User: What surface does this antibody Fv cover on its target, a CheY-like receiver domain from Robiginitalea?

Target: MKKSIIIIDDDPLSVYMNTKLLTEALGPSEILTFELVQEALEYFASADYVPPDLVLLDINFPVMNAWDFLEALPQHNIDPETLPLVLLSSFLSPEDREKIVRYGMEQAVLIKPLKIAELLRLPLMK

Starting design: VH: EVQLLESGGGLVQPGGSLRLSCAASGFTVSSSDMNWVRQAPGKGLEWVSSIRKGGGSTYYADSVKGRFTISRDNSKNTLYLQMNSLRAEDTAVYYCAGRPRLSVDVVWGQGTTVTVSS VL: DIQMTQSPSSLSASVGDRVTITCRSSQRISFYLNWYQQKPGKAPKLLIFVASDLKSGVPSRFRGSGSETDFTLTISGLQPEDSATYYCQQDLSSSPTFGGGTKVEIK

The predicted pose of the binder on its target:
């Protein structure tokens, strides 16, 4: 069966590599990509929304970041705890580490570049 | 079709100023990471400056920091490089280059020549 | 800024040869490595992105490999039109710096 995957990342090269890795590892996938958190929120609020099997969310956005995305989801009647959300980061600031704990995301964070073996070992993927 | 076209190069004396323009067609400058790259005669490629998509954070090579300013005008879909306090070592062909939204490709202009001499 | 060290600075080879160009970054850059080809008087042309993947239309005799800090461009079966200068570039950071270039000449 096709996997439904959402990638929220402003880096087209990261998106390219992650799409390639996920397709090779998970087989045929329908992948939606958003370079802006605002665009992802518009999709989540739309009539076209289909609940995903996986959401890869980059932490390091220059304007509206991953934490802004998470705080906005309830306004669109989406409970963030119901999303199969994995956070990606090249680097975790002390502020990022604090928010990871605050949102209970300690077991849903990976360091870029994405490694499929690490993704598949996450509790939410089992 | 995606295109970048530089203009504004020319001959200028040391200490002078010049503004380069890079007009984009087929994609939007404000939603793209944009760069200026230069190449002195007979030399390699040197990254000069970047402006990030979205919020527009700017970055400069140490050799030009404080003298050059990268900017963009979204209504004209155009990237700029303001070059002040020009030196002989700034003599080069200046390229603009950008990665369009959702693209792995990099688009390059044909370059504009800046010559700094007495 | 991330420093990119490219080797050799020049090489001379015959049609049909295999040539190898190396690029080393001063810090880990994952797969964020481009290879460019530049002919005199022309803008650089992207050959390879994400260290290993060929841009559409690039002949399969070009191959990129490596990750993190050590990268290689290989041309297998060198052709006359491959006479050019080749540059690596990292684009992990917002300051996407280039290697010093490798001039490839045909004997």
């Amino acid at each position: 069966m096709k996997k439904s995957i959402i990638i929220i990342d402003d880096d087209p090269l990261s998106v390219y590599m992650n799409t390639k890795l996920l397709t090779e590892a998970l087989g045929p996938s329908e992948i939606l990509t958003f370079e802006l958190v605002q665009e992802a929120l518009e999709y989540f609020a739309s009539a076209d929304y289909v609940p995903p099997d996986l959401v890869l969310l980059d932490i390091n956005f220059p304007v509206m970041n991953a934490w802004d995305f998470l705080e906005a989801l309830p306004q669109h009647n989406i409970d963030p705890e119901t999303l199969p959300l994995v956070l990606l980061s090249s680097f975790l600031s002390p502020e990022d580490r604090e928010k990871i704990v605050r949102y209970g995301m300690e077991q849903a964070v990976l360091i870029k570049p994405l490694k499929i073996a690490e993704l598949l070992r996450l509790p939410l993927m089992k | 079709e995606v295109q970048l076209l530089e203009s504004g190069g020319g001959l200028v004396q040391p200490g002078g100023s010049l503004r380069l323009s890079c007009a984009a067609s087929g994609f939007t400058v404000s939603s793209s990471d944009m760069n200026w790259v230069r190449q002195a005669p007979g030399k390699g490629l040197e990254w000069v400056s970047s402006i990030r998509k979205g919020g527009g954070s700017t970055y400069y090579a140490d050799s030009v920091k404080g003298r050059f300013t990268i900017s963009r005008d979204n209504s004209k879909n155009t990237l700029y490089l303001q070059m002040n306090s020009l030196r002989a070592e700034d003599t080069a062909v200046y390229y603009c280059a950008g990665r369009p939204r959702l693209s792995v490709d990099v688009v390059w202009g044909q370059g504009t020549t800046v010559t700094v001499s007495s | 800024d991330i420093q990119m060290t490219q080797s050799p600075s020049s090489l001379s080879a015959s049609v049909g040869d295999r040539v190898t160009i190396t690029c080393r970054s001063s810090q880990r850059i994952s797969f964020y490595l481009n290879w460019y080809q530049q002919k005199p008087g022309k803008a650089p042309k992207l050959l390879i992105f994400v260290a290993s993947d060929l841009k559409s239309g690039v002949p399969s005799r070009f191959r990129g490999s490596g990750s993190e800090t050590d990268f290689t461009l290989t041309i297998s079966g060198l052709q006359p039109e491959d006479s050019a200068t080749y540059y690596c570039q990292q684009d992990l950071s917002s300051s996407p710096t280039f290697g010093g270039g490798t001039k490839v000449e045909i004997k």

Advisor: It covers a helical face bearing Pro12, Leu13, Tyr16, Met17 and Lys20, and a neighbouring acidic patch of Asp10, Asp11, Glu35 and Glu39. Numbering runs sequentially along each chain, without an antibody scheme. All structures and binding effects here are model predictions, not experimental findings.

User: How does heavy-chain L102I with light-chain F31Q fare?

Advisor: It ranks far worse than the start. Heavy-chain Leu102 in CDR-H3 packs against target Glu35 and hydrogen-bonds to it through its backbone, while light-chain Phe31 in CDR-L1 covers Leu13, Met17 and Pro113. Polar glutamine may suit that greasy patch poorly, but the mutant has no reliable pose to show which change matters.

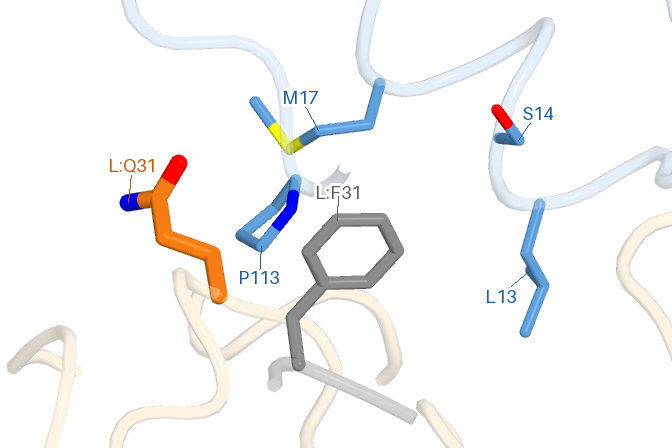
Light-chain F31Q beside target Leu13, Ser14, Met17 and Pro113, with the old side chain gray, the new one orange and target residues blue. Dashes in these pictures mark polar contacts in a single prediction; a bond that most other predictions lack is treated as absent in the text.

User: What about heavy-chain G55I with light-chain D91E?

Advisor: Computed binding goes up, making this the running best. In CDR-H2, Gly55 only grazes target Val63, whereas isoleucine packs against both Pro62 and Val63. In CDR-L3, Glu91 brushes Leu13 just as aspartate does. The added hydrophobic contact may help, but the pair shares the credit.

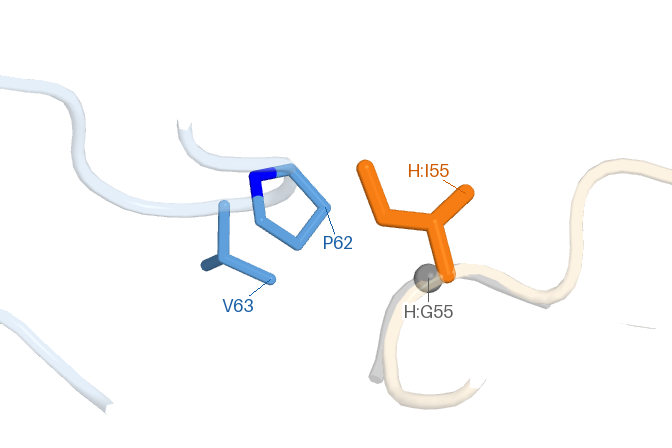
Heavy-chain G55I beside target Pro62 and Val63.

User: And heavy-chain I55G/L102M?

Advisor: The rank is essentially unchanged, so the running best stays. Glycine gives up the packing on target Pro62 and Val63, while methionine keeps the Glu35 contacts and reaches Thr33. A loss and a gain may cancel, or neither may matter much.

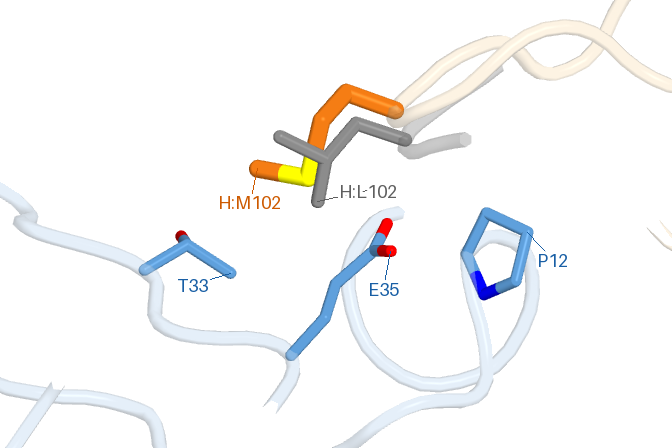
Heavy-chain L102M beside target Pro12, Thr33 and Glu35.

User: What happens with heavy-chain L102Y and light-chain Y32L/F49V?

Advisor: This mutant is predicted to bind far worse, and its placement is uncertain. Besides enlarging heavy-chain residue 102 next to target Glu35, it removes light-chain Tyr32, which hydrogen-bonds to Asp11 and packs on Leu13, and framework Phe49, which rests on Tyr16. Leucine cannot make that side-chain bond and valine has less reach, though no single cause is isolated.

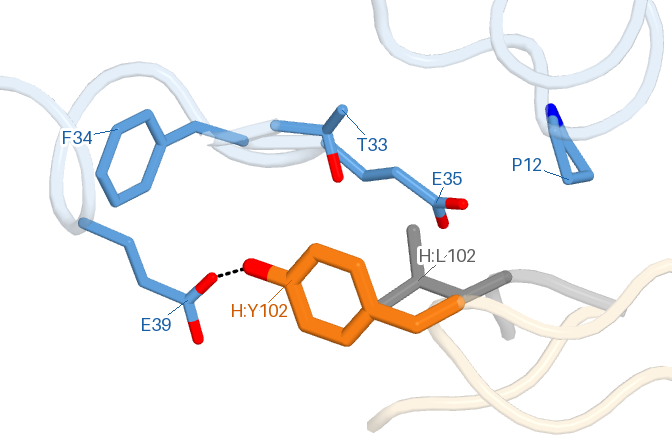
Heavy-chain L102Y beside target Pro12, Thr33, Phe34, Glu35 and Glu39.

User: How about heavy-chain K53F with light-chain S30E?

Advisor: Computed binding drops sharply. Lys53 in CDR-H2 forms a salt bridge with target Glu35 and a hydrogen bond to the Asp10 backbone; phenylalanine keeps only the packing on Asp10. Light-chain Glu30 sits more closely against Pro113 than serine does. Losing a positive charge amid acidic residues is the likelier cause.

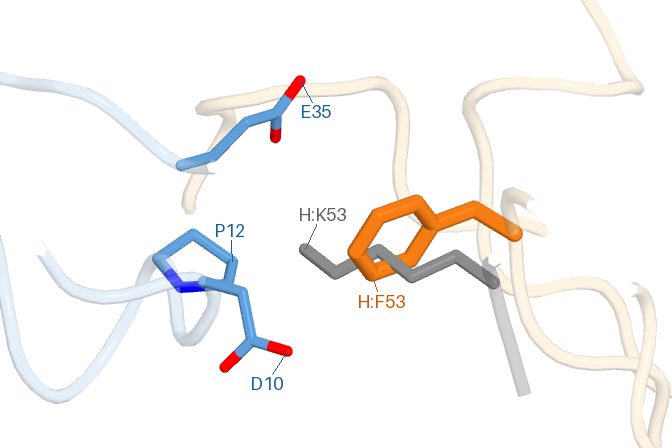
Heavy-chain K53F beside target Asp10, Pro12 and Glu35.

User: What does light-chain F31L/F49L do?

Advisor: It ranks far worse, with no dependable model of the complex. In the running best, Phe31 lies on target Leu13 and Met17, and Phe49 on Tyr16. Leucine is also hydrophobic, which suggests that at least one site needs the size or flat face of a ring.

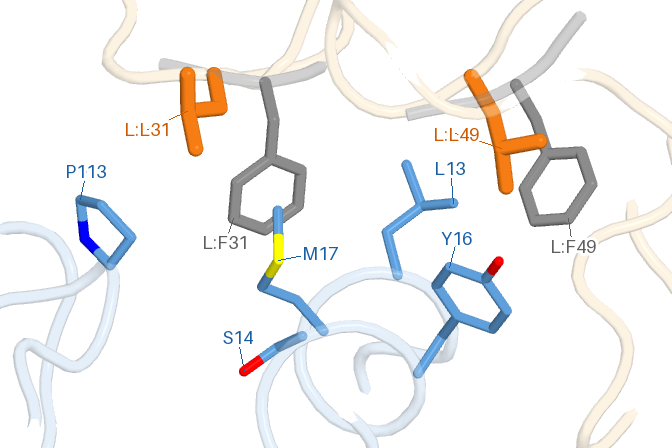
Light-chain F31L/F49L beside target Leu13, Ser14, Tyr16, Met17 and Pro113.

User: And heavy-chain L102S/S103I?

Advisor: Predicted binding is much worse. Leu102's contacts with target Glu35 disappear, as does Ser103's faint touch on Pro12, and neither replacement settles against the target. Heavy-chain Ile55 also leaves Pro62 and Val63, so the CDR-H3 change may disturb how the heavy chain sits.

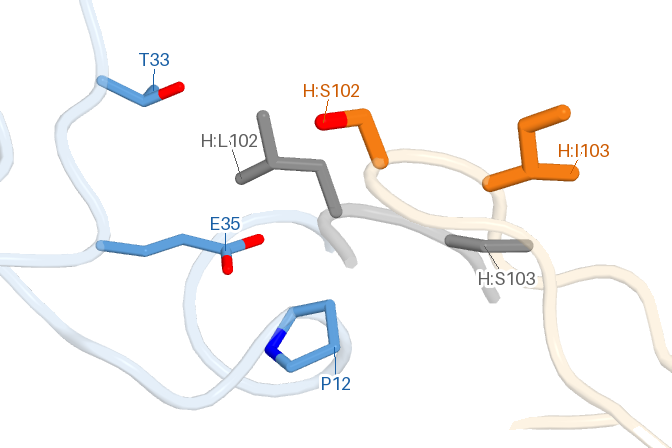
Heavy-chain L102S/S103I beside target Pro12, Thr33 and Glu35.

User: What about light-chain D53G alone?

Advisor: Computed binding goes down steeply. Asp53 in CDR-L2 packs on target Tyr16, hydrogen-bonds to it and forms a salt bridge with Lys20. Glycine hardly reaches Tyr16, and light-chain Phe31 loses Leu13 too. The aspartate appears to anchor this side of the interface.

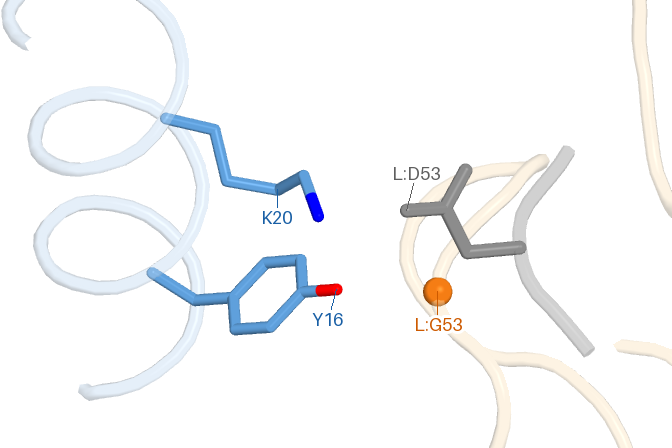
Light-chain D53G beside target Tyr16 and Lys20.

User: How does heavy-chain L102K/S103R with light-chain F31T compare?

Advisor: It ranks far below the running best. Heavy-chain Lys102 keeps the Glu35 contacts and adds a hydrogen bond to the target's Thr33 backbone, while Arg103, like serine, only skims Pro12. Light-chain Thr31 loses Leu13 and scarcely meets Met17, although neighbouring Tyr32 now packs there. Heavy-chain Ile55 also loses Val63. The missing phenylalanine is a plausible cause, but the added charges could contribute.

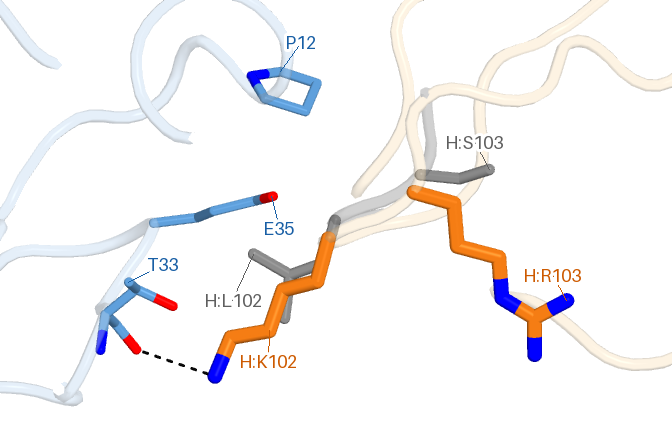
Heavy-chain L102K/S103R beside target Pro12, Thr33 and Glu35.

User: What comes of heavy-chain G54Y?

Advisor: It is predicted to bind better and becomes the running best. Gly54 in CDR-H2 has no stable contact, whereas tyrosine hydrogen-bonds to target Glu35 and packs against Glu35, Leu36 and Pro62. Heavy-chain Leu102 also gains Thr33. A ring with a polar tip seems well matched to this partly hydrophobic, partly acidic spot.

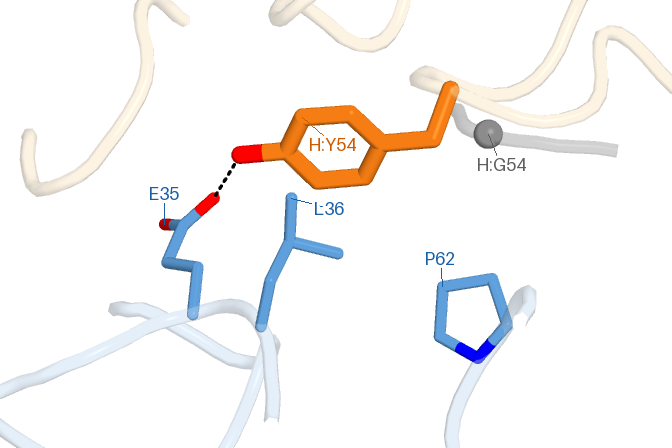
Heavy-chain G54Y beside target Glu35, Leu36 and Pro62.

User: And heavy-chain R52Y?

Advisor: Computed binding holds about level, and the mutation is not kept. Arg52 in CDR-H2 has a salt bridge to target Asp10, while tyrosine finds no lasting partner, and heavy-chain Arg99 slips off Pro12. Those contacts apparently contribute little.

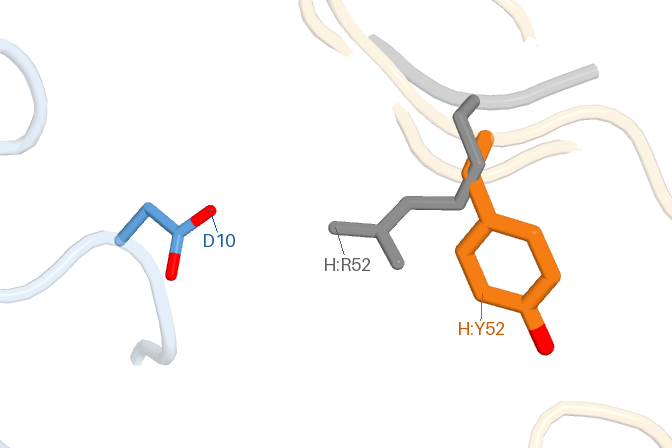
Heavy-chain R52Y beside target Asp10.

User: What about heavy-chain I55M/R99I?

Advisor: This one ranks worse. Methionine packs on target Pro62 and Val63 as isoleucine does, but Ile99 in CDR-H3 loses arginine's packing on Pro12 and Leu13. Light-chain Phe31 picks up Pro113. The shorter side chain at heavy-chain 99 probably accounts for the drop.

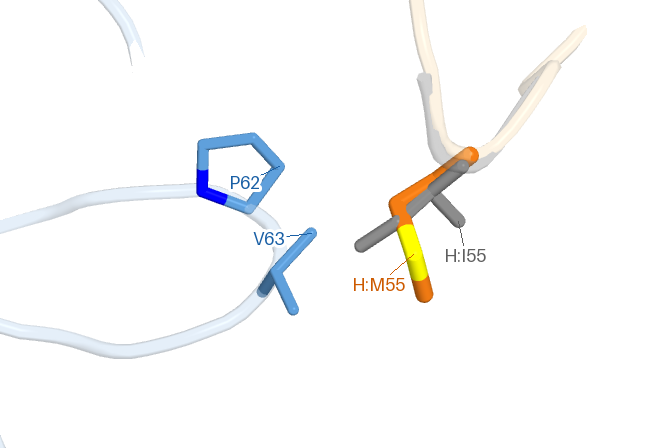
Heavy-chain I55M beside target Pro62 and Val63.

User: How does heavy-chain I55G/S57N/L102N do?

Advisor: Computed binding goes up, and this is the new running best. Gly55 gives up the packing on target Pro62 and Val63, and residue 57 has no consistent contact before or after. Asn102 keeps the backbone hydrogen bond to Glu35 but loses leucine's packing on Thr33 and Glu35. The contacts do not explain the gain.

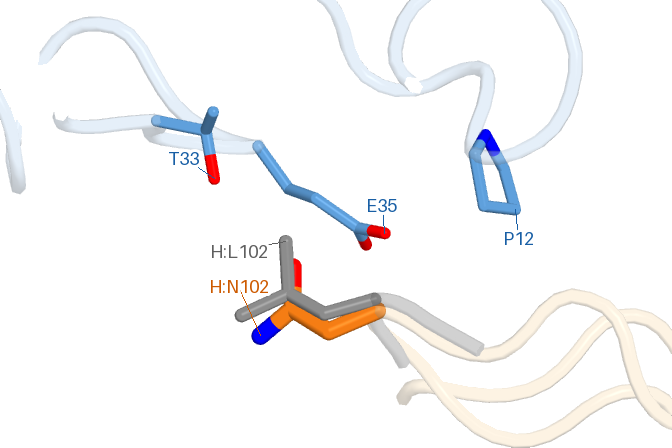
Heavy-chain L102N beside target Pro12, Thr33 and Glu35.

User: And heavy-chain Y54A with light-chain S30D?

Advisor: The pair is predicted to bind worse. Alanine retains target Pro62 but loses Leu36 and Glu35, hydrogen bond included, and heavy-chain Arg101 stops packing on Glu35. Light-chain residue 30 remains at the fringe of Pro113, so the tyrosine's removal is the likelier explanation.

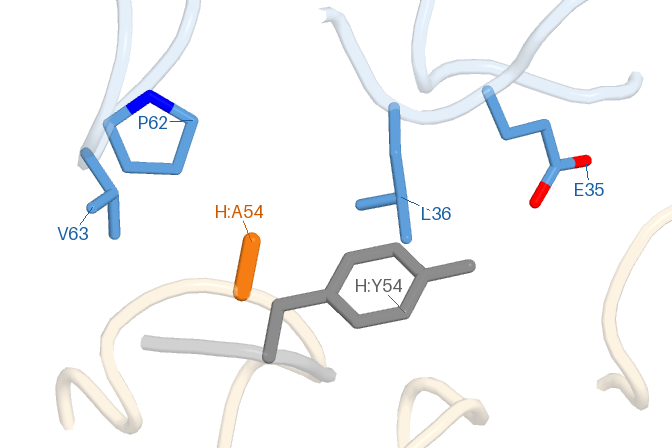
Heavy-chain Y54A beside target Glu35, Leu36, Pro62 and Val63.

User: What about heavy-chain Y54T?

Advisor: It also ranks worse. Threonine packs on target Pro62 and Val63 but misses tyrosine's contacts with Glu35 and Leu36, and heavy-chain Arg101 again loses its Glu35 packing. A hydroxyl seems insufficient without the ring's reach.

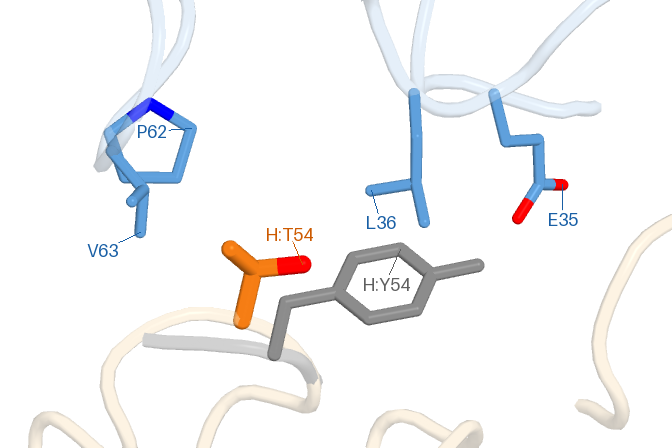
Heavy-chain Y54T beside target Glu35, Leu36, Pro62 and Val63.

User: And light-chain D53L?

Advisor: Computed binding falls a long way. Leucine still packs on target Tyr16 but makes neither aspartate's hydrogen bond nor its salt bridge to Lys20, and light-chain Val50 loses Tyr16. Together with the glycine mutant, this suggests that bulk cannot replace the carboxylate.

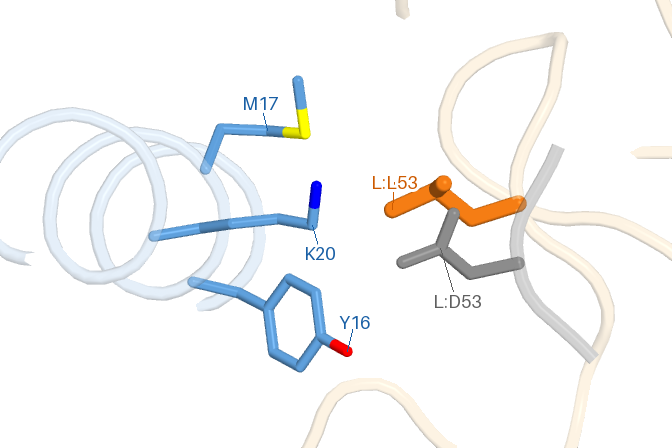
Light-chain D53L beside target Tyr16, Met17 and Lys20.

User: Which design comes out best overall?

Advisor: The one carrying heavy-chain G54Y/S57N/L102N and light-chain D91E, with heavy-chain 55 back to glycine. It ranks far better than the start, and its interface is predicted with confidence, with light-chain Glu91 now packing on target Leu13.

Final design: VH: EVQLLESGGGLVQPGGSLRLSCAASGFTVSSSDMNWVRQAPGKGLEWVSSIRKYGGNTYYADSVKGRFTISRDNSKNTLYLQMNSLRAEDTAVYYCAGRPRNSVDVVWGQGTTVTVSS VL: DIQMTQSPSSLSASVGDRVTITCRSSQRISFYLNWYQQKPGKAPKLLIFVASDLKSGVPSRFRGSGSETDFTLTISGLQPEDSATYYCQQELSSSPTFGGGTKVEIK

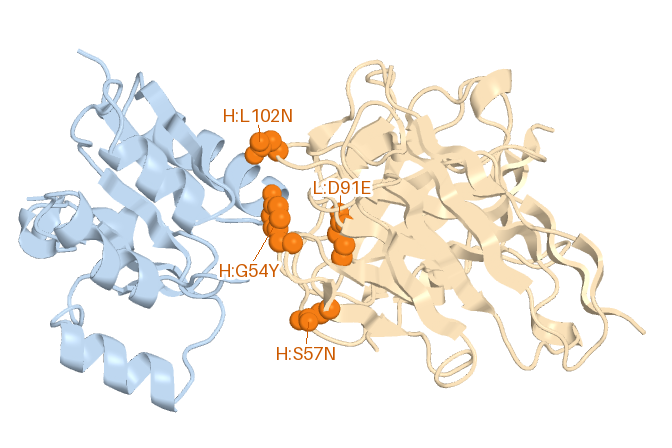
The whole final complex, with the target pale blue, the binder pale orange and side chains that differ from the start as orange spheres.

User: What does this target want from a binder?

Advisor: The predictions most clearly favor an acid at light-chain 53, pairing with target Tyr16 and Lys20, and a tyrosine at heavy-chain 54, spanning Glu35, Leu36 and Pro62. Both are supported by single mutations.

Around the acidic patch, the favored design has heavy-chain Lys53 pairing with Glu35, Arg101 pairing with Glu39, and a backbone hydrogen bond from Asn102 to Glu35. Leucine and methionine at 102 also appear in competitive designs, while Arg52 and a bulky residue at 55 seem dispensable.

On the helical face, the predictions favor keeping light-chain Phe31, Tyr32 and Phe49 over target Leu13, Tyr16 and Met17, and the long heavy-chain Arg99 over Pro12 and Leu13, though this evidence comes from combined mutations. Light-chain Val50 and heavy-chain Val104 complete that packing but are untested. The changes to avoid are removing the light-chain 53 acid or the heavy-chain 53 charge, shrinking heavy-chain Tyr54, and trading the light-chain rings for smaller side chains.